# Substitutions in an antibody Fv against a DNA-binding protein

The binder, an antibody Fv, covered a patch of helices and adjoining loops on its target, a DNA-binding protein. This surface mixed small hydrophobic side chains with histidines, glutamates and arginines. All structures and binding effects were computed rather than measured, and may be mistaken.

Target: MAETPDVRPVGDLPNEIGKTAARELSVHGITSLEQVARHSRKELLAIHGVGPKAVTILGEALAAQGLDYTGP

Starting design: VH: EVQLVQSGAEVKKPGESLKISCKGSGYTFTTYNIGWVRQMPGKGLEWMGIIVPEDSYTRYSPSFQGQVTISADKSISTAYLQWSSLKASDTAMYYCARISFVRLIGFFDIWGQGTMVTVSS VL: DIQMTQSPSTLSASVGDRVTITCRASQSIGNNLAWYQQRPGKAPKLLIYKASTLHSGVPSRFSGSGSGTEFTLTISSLQPDDFATYYCQHYDFNGVRFTFGQGTKVEIK

In silico complex, binder last:
């Protein structure tokens, strides 16, 4: 089943992920926690400039909103 | 209706500067990225770069790094492509296009009508 | 760098023909491929993304298939508006790079 193209509100990512991670995520159209939740940890780690610490911080932010990654 | 409307055709001489524009309407401009694509006369499509309108962060194709500047003014929903010193080889059609992502799959879902830039002596 | 090669470069066809265009990636790209139509003198238009998902408003005679390194765009019954140049495109998220195939021109026979 095909997913519809993403129409997303402008960002709410925690500043603690750092400027580099935020910029690389935004280049890939990921600017909100709702968008982050549509990816697995592995997918985000594959993005240049997005490291394990950023993925951990994002996971904590997701959990605070009752969300989670789609997988490991 | 979602649209990208580009500035009009340009006839320039080598060495002149130029800034062309791409205005988005019918959607929230800062929720999508904008790409620029070159098409030389009789040739195919070449991606030039991408801009994140919210903070103006840009990435360039290696072939165009240092050759052009991509910018945006989110307050007027407009992206720009500019040259500081045009060459005859810059003669081409230039498209802006809205970039959509599904996960990490990126594609151009809305295209501007194109801006023809002619650079000749 | 991932390269996208289309074949044929040009094909001649008549209204009503079944037309198939091929795009080959130099390495596996999963389903990360889109197809565009560009009519003479017009901007490109998205037809298909994710290899096989038809974009909204695109006629059902267009279909896409393939995964990995080989992809096809098929027009089941060619119409007058379908004489155009078609491009495939891949997005490499590792390098933030969009790559187009060189194009396939579909001409009237």
């Amino acid at each position: 089943m095909a997913e519809t193209p993403d129409v997303r509100p402008v960002g709410d990512l925690p500043n603690e992920i750092g400027k580099t991670a935020a910029r690389e995520l935004s280049v890939h159209g990921i600017t909100s926690l709702e968008q982050v939740a549509r990816h697995s940890r592995k997918e985000l780690l594959a993005i240049h400039g997005v490291g394990p610490k950023a993925v951990t911080i994002l996971g904590e932010a997701l959990a605070a909103q009752g969300l989670d990654y789609t997988g490991p | 209706e979602v649209q990208l409307v580009q500035s009009g055709a340009e006839v320039k001489k080598p060495g002149e500067s130029l800034k062309i524009s791409c205005k988005g309407s019918g959607y929230t401009f800062t929720t999508y990225n904008i790409g620029w694509v070159r098409q030389m006369p009789g040739k195919g499509l070449e991606w030039m770069g991408i801009i994140v309108p919210e903070d103006s962060y840009t990435r360039y194709s290696p072939s165009f790094q240092g050759q052009v500047t991509i910018s945006a003014d989110k307050s007027i929903s407009t992206a720009y492509l500019q040259w500081s010193s045009l060459k005859a080889s810059d003669t081409a059609m230039y498209y802006c296009a809205r970039i959509s992502f599904v996960r990490l799959i990126g594609f151009f879902d809305i295209w501007g009508q194109g801006t023809m830039v002619t650079v000749s002596s | 760098d991932i390269q996208m090669t289309q074949s044929p470069s040009t094909l001649s066809a008549s209204v009503g023909d079944r037309v198939t265009i091929t795009c080959r990636a130099s390495q596996s790209i999963g389903n990360n491929l889109a197809w565009y139509q560009q009519r003479p003198g017009k901007a490109p238009k998205l037809l298909i993304y994710k290899a096989s998902t038809l974009h909204s408003g695109v006629p059902s005679r267009f279909s896409g298939s393939g995964s990995g390194t080989e992809f096809t765009l098929t027009i089941s019954s060619l119409q007058p508006d379908d004489f155009a140049t078609y491009y495939c495109q891949h997005y490499d998220f590792n390098g933030v790079r969009f790559t187009f195939g060189q194009g396939t021109k579909v001409e009237i026979k």

Residues are numbered sequentially along each chain, not by an antibody scheme. Each variant was made from, and compared with, the best design so far, called the working design.

## VH Phe101Gly and VL Tyr91Phe

With VH Phe101Gly and VL Tyr91Phe, the binder was predicted to bind far less avidly. VH Phe101 had rested against target Val27, His28 and Gly29, and VL Tyr91 had hydrogen-bonded to target His28. The variant could not be placed reliably, and either the lost ring or the lost hydroxyl could have been responsible.

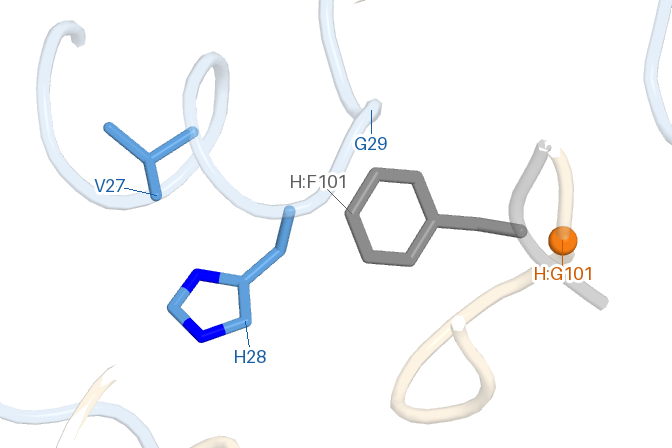
VH Phe101Gly is shown by target Val27, His28 and Gly29, with the old side chain gray, the new one orange and target residues blue. Dashes in these pictures mark polar contacts in a single prediction; the description keeps to bonds found in a majority of the models.

## VH Glu54Gln, Asp55Gln and Val102Asp with VL Asn32Ser

These substitutions rendered the binder far more potent in predicted binding and were carried forward. VH Gln55 grazed target Ala22, Arg23 and Ser26, where aspartate had grazed only Arg23. VH Asp102 gave up valine's packing against target Glu3 and Pro5, while VH 54 and VL 32 made no steady contact before or after. The contacts did not explain the gain.

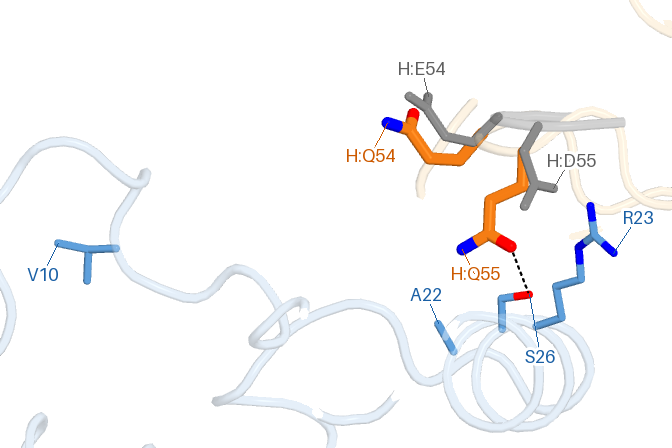
VH Asp55Gln and Glu54Gln are shown with target Val10, Ala22, Arg23 and Ser26.

## VH Tyr57Lys and VL Tyr91Gln

Versus the working design, this pair was predicted to bind far worse. VH Tyr57 had covered target Arg23 and Val27, and VL Tyr91 had packed against and hydrogen-bonded to target His28. No dependable complex emerged, perhaps because flexible polar side chains replaced these rings poorly.

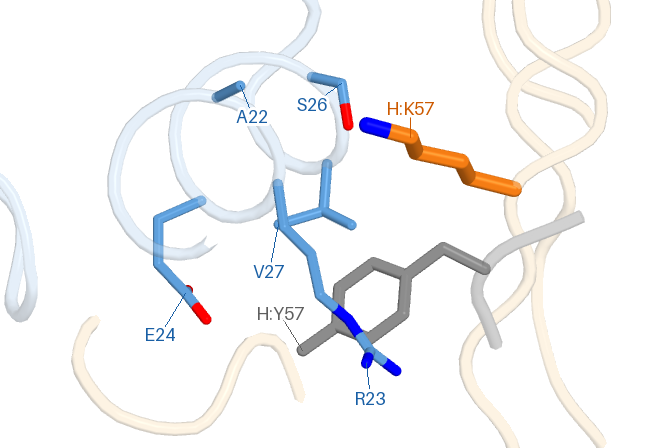
VH Tyr57Lys is shown with target Arg23, Glu24 and Val27.

## VH Gly106Ala and VL Asn94Tyr

Carrying VH Gly106Ala and VL Asn94Tyr, the modelled complex appeared more stable, and the variant became the working design. VL Asn94 had only brushed target Ala46 and His48. Tyrosine packed against target Ala46 and Ile47, hydrogen-bonded to the Glu43 backbone, and bonded to His28 through its own backbone. VH 106 had no steady contact in either form, so the tyrosine seemed the likelier contributor, although it was not tested alone.

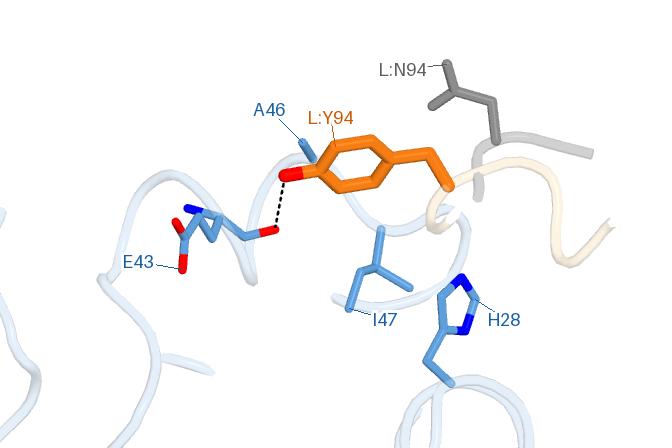
VL Asn94Tyr is shown with target His28, Glu43, Ala46 and Ile47.

## VH Val52Tyr and VL Tyr94Gly

This double mutant was expected to bind less avidly than the working design. Glycine at VL 94 lost the tyrosine's packing and hydrogen bonds. At VH 52, the larger ring kept target Ser26 but exchanged Val27 for Thr31. The binder shifted, and VH Tyr57 lost its hold on target Glu24 and Val27.

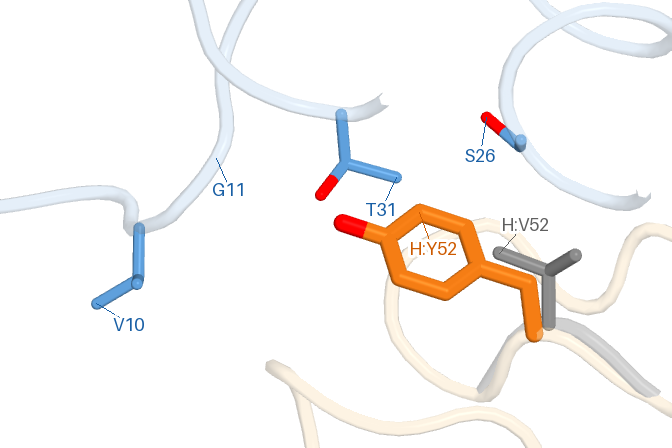
VH Val52Tyr is shown with target Ser26 and Thr31.

## VH Leu104Ser and VL Val96Ile

With VH Leu104Ser and VL Val96Ile, predicted binding weakened. Isoleucine packed against target Val27 and His28 as valine had, while serine kept leucine's light touch on target His39 but not Glu43. VL Tyr94 lost its backbone bond to target His28, and VH Gln55 gained a hydrogen bond to target Ser26. These mixed changes offered no clear cause.

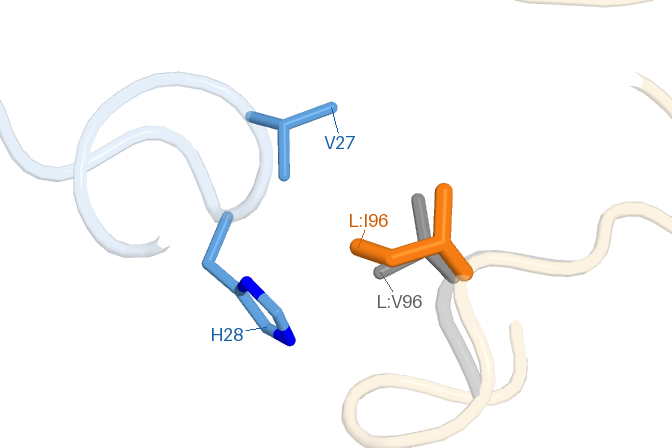
VL Val96Ile is shown with target Val27 and His28.

## VH Asn33Ser, Gln55Thr and Tyr57Trp with VL Tyr94Lys

This set left the binder far less potent in predicted binding. VH Asn33 had hydrogen-bonded to the target Ser26 backbone, VH Gln55 and Tyr57 had lain against target Arg23, and VL Tyr94 had covered target Ala46 and Ile47. With several sites disturbed and no reliable placement, the loss could not be apportioned.

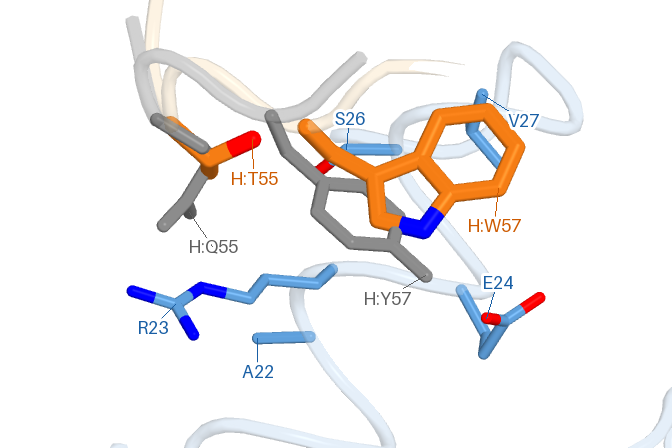
VH Tyr57Trp and Gln55Thr are shown with target Arg23, Glu24 and Val27.

## VH Gln55Asp and VL Phe93Tyr

Versus the working design, this pair was computed to bind worse. Restoring aspartate at VH 55 loosened the packing against target Arg23, despite their opposite charges. VL Tyr93 kept the backbone bond to target His28 but packed against Ala46 instead of His28, His39 and Ile47. The added hydroxyl may have fitted poorly where the plain ring had sat.

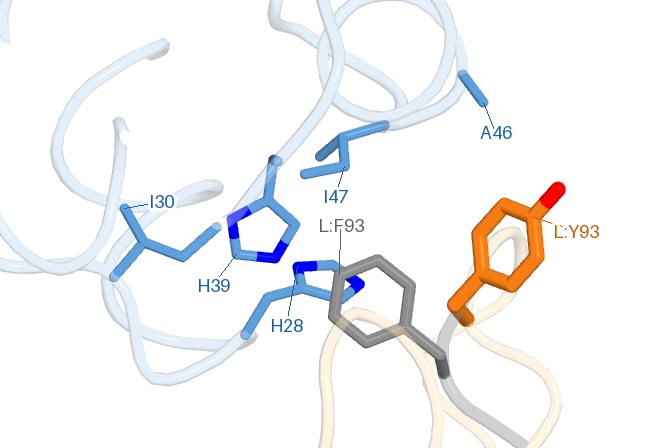
VL Phe93Tyr is shown with target His28, His39, Ala46 and Ile47.

## VH Arg59Ser and Arg103Tyr

Carrying VH Arg59Ser and Arg103Tyr, the modelled complex appeared about as stable as the working design, which was retained. The arginines' salt bridges to target Glu24 and Glu43, respectively, disappeared. VH Tyr103, however, packed against target Arg38, His39 and Glu43 and hydrogen-bonded to Glu43, which may have compensated.

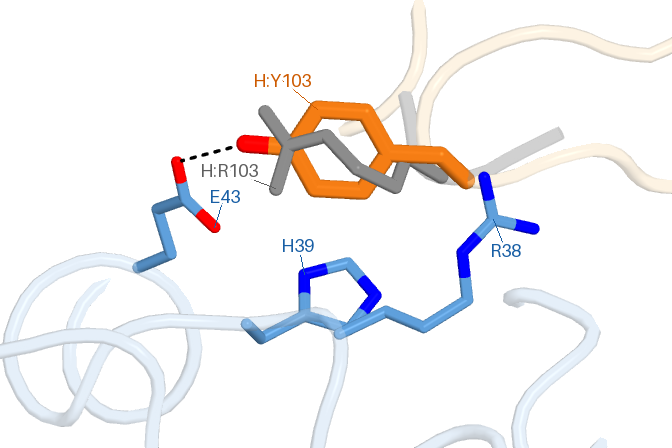
VH Arg103Tyr is shown with target Arg38, His39 and Glu43.

## VH Ala106Arg and Phe107Trp

The VH Ala106Arg and Phe107Trp mutant was expected to bind far less avidly. Neither original residue had steady target contact in the working design, and the variant found no convincing orientation. The added bulk may have distorted CDR-H3, but the contacts gave no explanation.

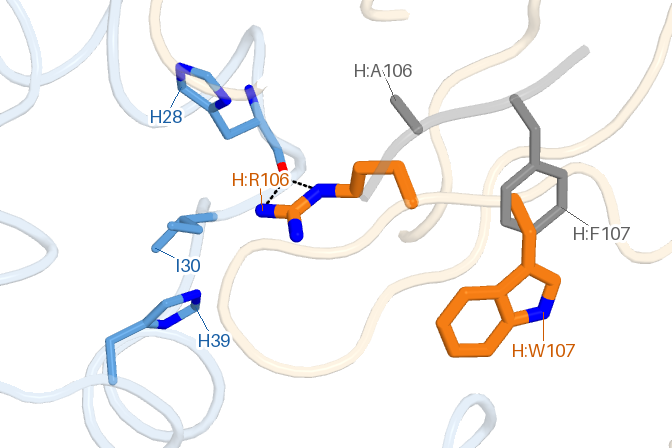
VH Ala106Arg and Phe107Trp are shown with target His28, Ile30 and His39.

## VH Val52Ile, Arg59Thr, Arg103Leu and Leu104Phe

With these substitutions, the binder was predicted to bind less avidly. VH Ile52 kept valine's contacts with target Ser26 and Val27, and VH Phe104 packed more fully against target His39 and Glu43. The arginine salt bridges were lost, and VH Leu103, unlike tyrosine, could offer target Glu43 no side-chain hydrogen bond. That may have mattered, as may contacts lost by VH Ile50 and VL Phe93 and Tyr94.

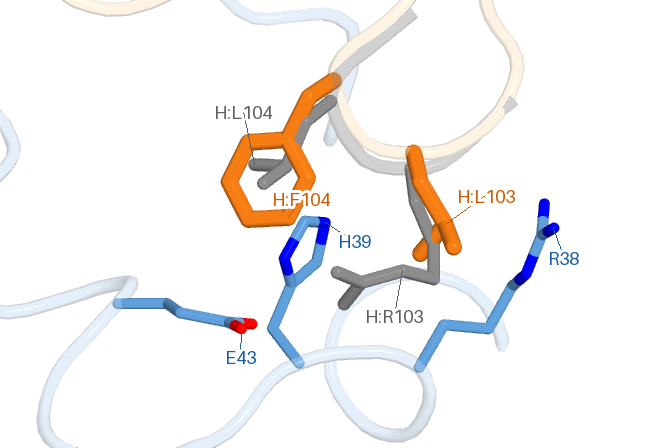
VH Arg103Leu and Leu104Phe are shown with target Arg38, His39 and Glu43.

## VH Tyr57Lys, Phe101Ser and Arg103Leu with VL Val96Ala

This combination rendered the binder far less potent in computed binding. VH Tyr57, VH Phe101 and VL Val96 had together surrounded target Val27 and His28, while VH Arg103 had paired with target Glu43. No trustworthy complex resulted, plausibly because so much central packing surface was removed.

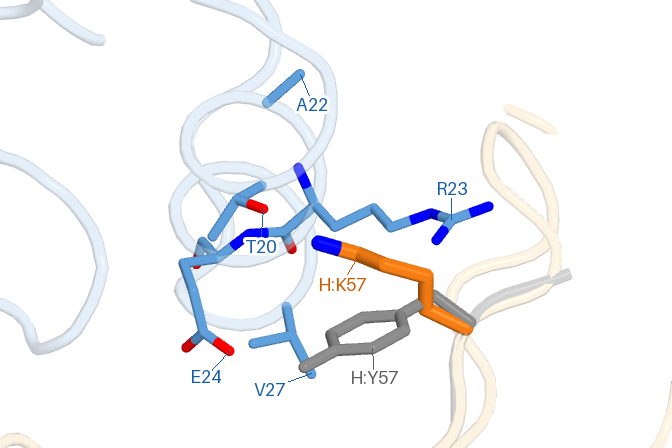
VH Tyr57Lys is shown with target Arg23, Glu24 and Val27.

## VL Tyr91Phe and Gly95Asn

Versus the working design, VL Tyr91Phe with Gly95Asn was predicted to bind better, and both were carried forward. VL Tyr91 had by then only skimmed target Val27 and His28, and neither new residue made steady contact, leaving the gain unexplained. The result hinted that VH Phe101Gly had driven the first variant's loss, although the backgrounds differed.

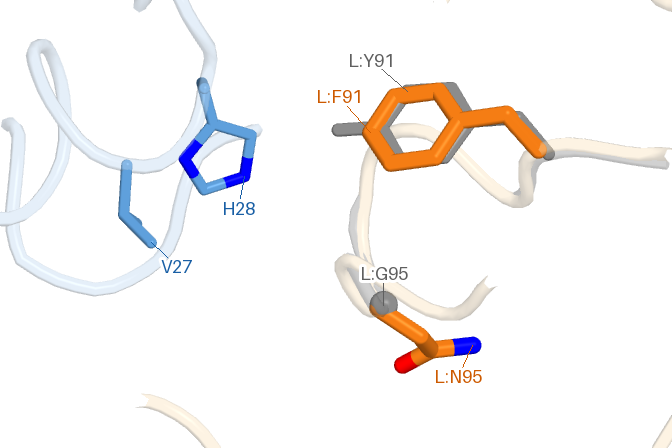
VL Tyr91Phe and Gly95Asn are shown with target Val27 and His28.

## VH Tyr57Glu, Arg59His, Arg103Asp and Leu104Asn

Carrying these substitutions, the complex was predicted to be far less stable. VH Tyr57 and Arg59 had bonded to target Glu24, while VH Arg103 had paired with target Glu43 and VH Leu104 had brushed it. The new arrangement was uncertain, but acidic side chains facing these glutamates would probably be repelled.

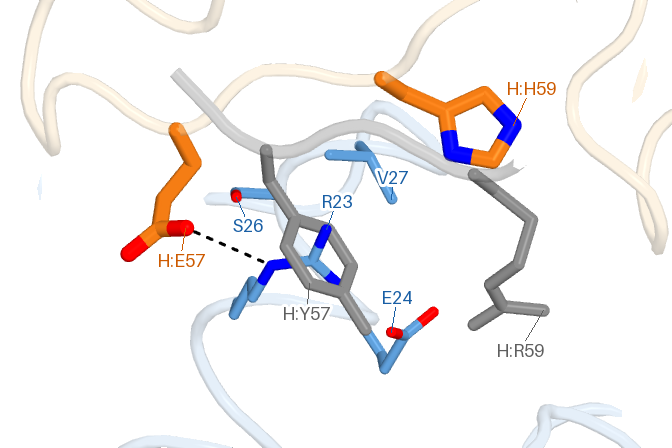
VH Tyr57Glu and Arg59His are shown with target Arg23, Glu24 and Val27.

## VH Tyr57Phe and Leu104Phe

This mutant was expected to bind about as well as the working design, and was not adopted. VH Phe57 lost the hydrogen bond to target Glu24 but still covered Arg23 and Val27. The ring thus seemed to matter more than the hydroxyl, although closer packing of VH Phe104 against target His39 and Glu43 could have masked a cost.

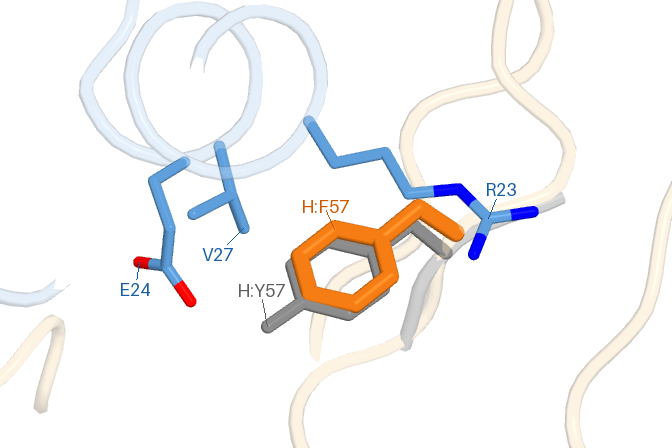
VH Tyr57Phe is shown with target Arg23, Glu24 and Val27.

## VH Tyr57Trp and VL Phe93Pro

With VH Tyr57Trp and VL Phe93Pro, predicted binding was far weaker. Tryptophan left target Glu24 and Val27 to lie against Lys19, Ala22, Arg23 and Ser26. Proline kept the backbone bond to target His28 but lost the packing against His28 and Ile47. The binder moved, bringing VH Arg59 near the like charge of target Arg23, a probable further penalty.

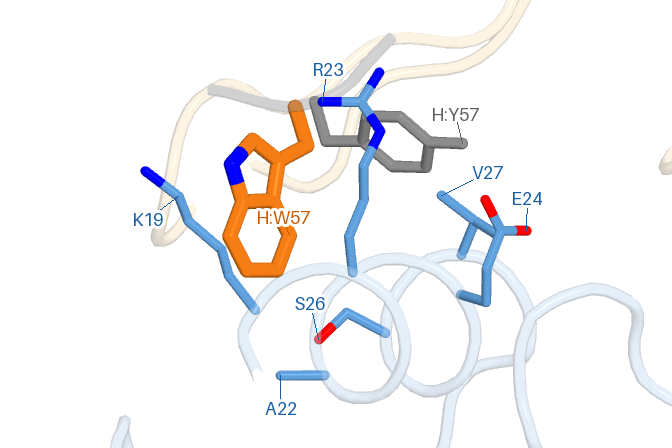
VH Tyr57Trp is shown with target Lys19, Ala22, Arg23, Glu24, Ser26 and Val27.

## The retained substitutions

The best design carried VH Glu54Gln, Asp55Gln, Val102Asp and Gly106Ala with VL Asn32Ser, Tyr91Phe, Asn94Tyr and Gly95Asn, and was predicted to bind far better than the start. In its model, VH Asp102 formed a salt bridge with target Arg38 that had not appeared when the substitution was introduced.

Final design: VH: EVQLVQSGAEVKKPGESLKISCKGSGYTFTTYNIGWVRQMPGKGLEWMGIIVPQQSYTRYSPSFQGQVTISADKSISTAYLQWSSLKASDTAMYYCARISFDRLIAFFDIWGQGTMVTVSS VL: DIQMTQSPSTLSASVGDRVTITCRASQSIGNSLAWYQQRPGKAPKLLIYKASTLHSGVPSRFSGSGSGTEFTLTISSLQPDDFATYYCQHFDFYNVRFTFGQGTKVEIK

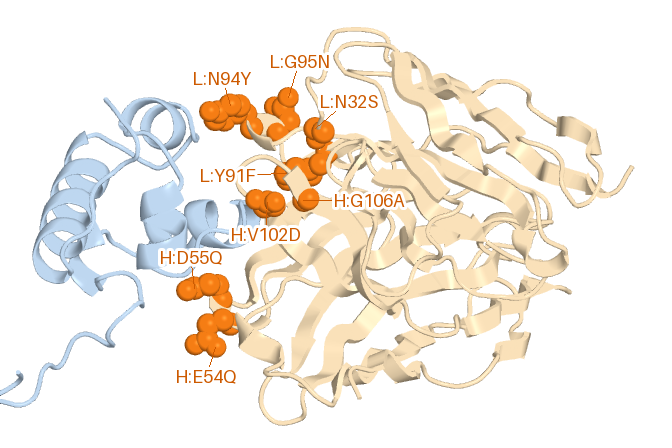
The final complex is shown with the target pale blue, the binder pale orange and side chains that differ from the start as orange spheres.

The predictions favored hydrophobic and aromatic cover around target Val27 and His28: tyrosine or phenylalanine at VH 57, phenylalanine at VH 101 and VL 93, and compact valines at VH 52 and VL 96. Tyrosine at VL 94 extended this cover to target Ala46 and Ile47. At the polar margins, they favored VH Asn33 by target Ser26, VH Gln55 by target Arg23, and a hydrogen-bond donor, arginine or tyrosine, at VH 103 by target Glu43.

Because substitutions always came in groups, these preferences remained inferences. The changes to avoid appeared to be removing the central rings, adding bulk at VH 52, 57, 106 or 107, and placing acidic side chains opposite target Glu24 and Glu43.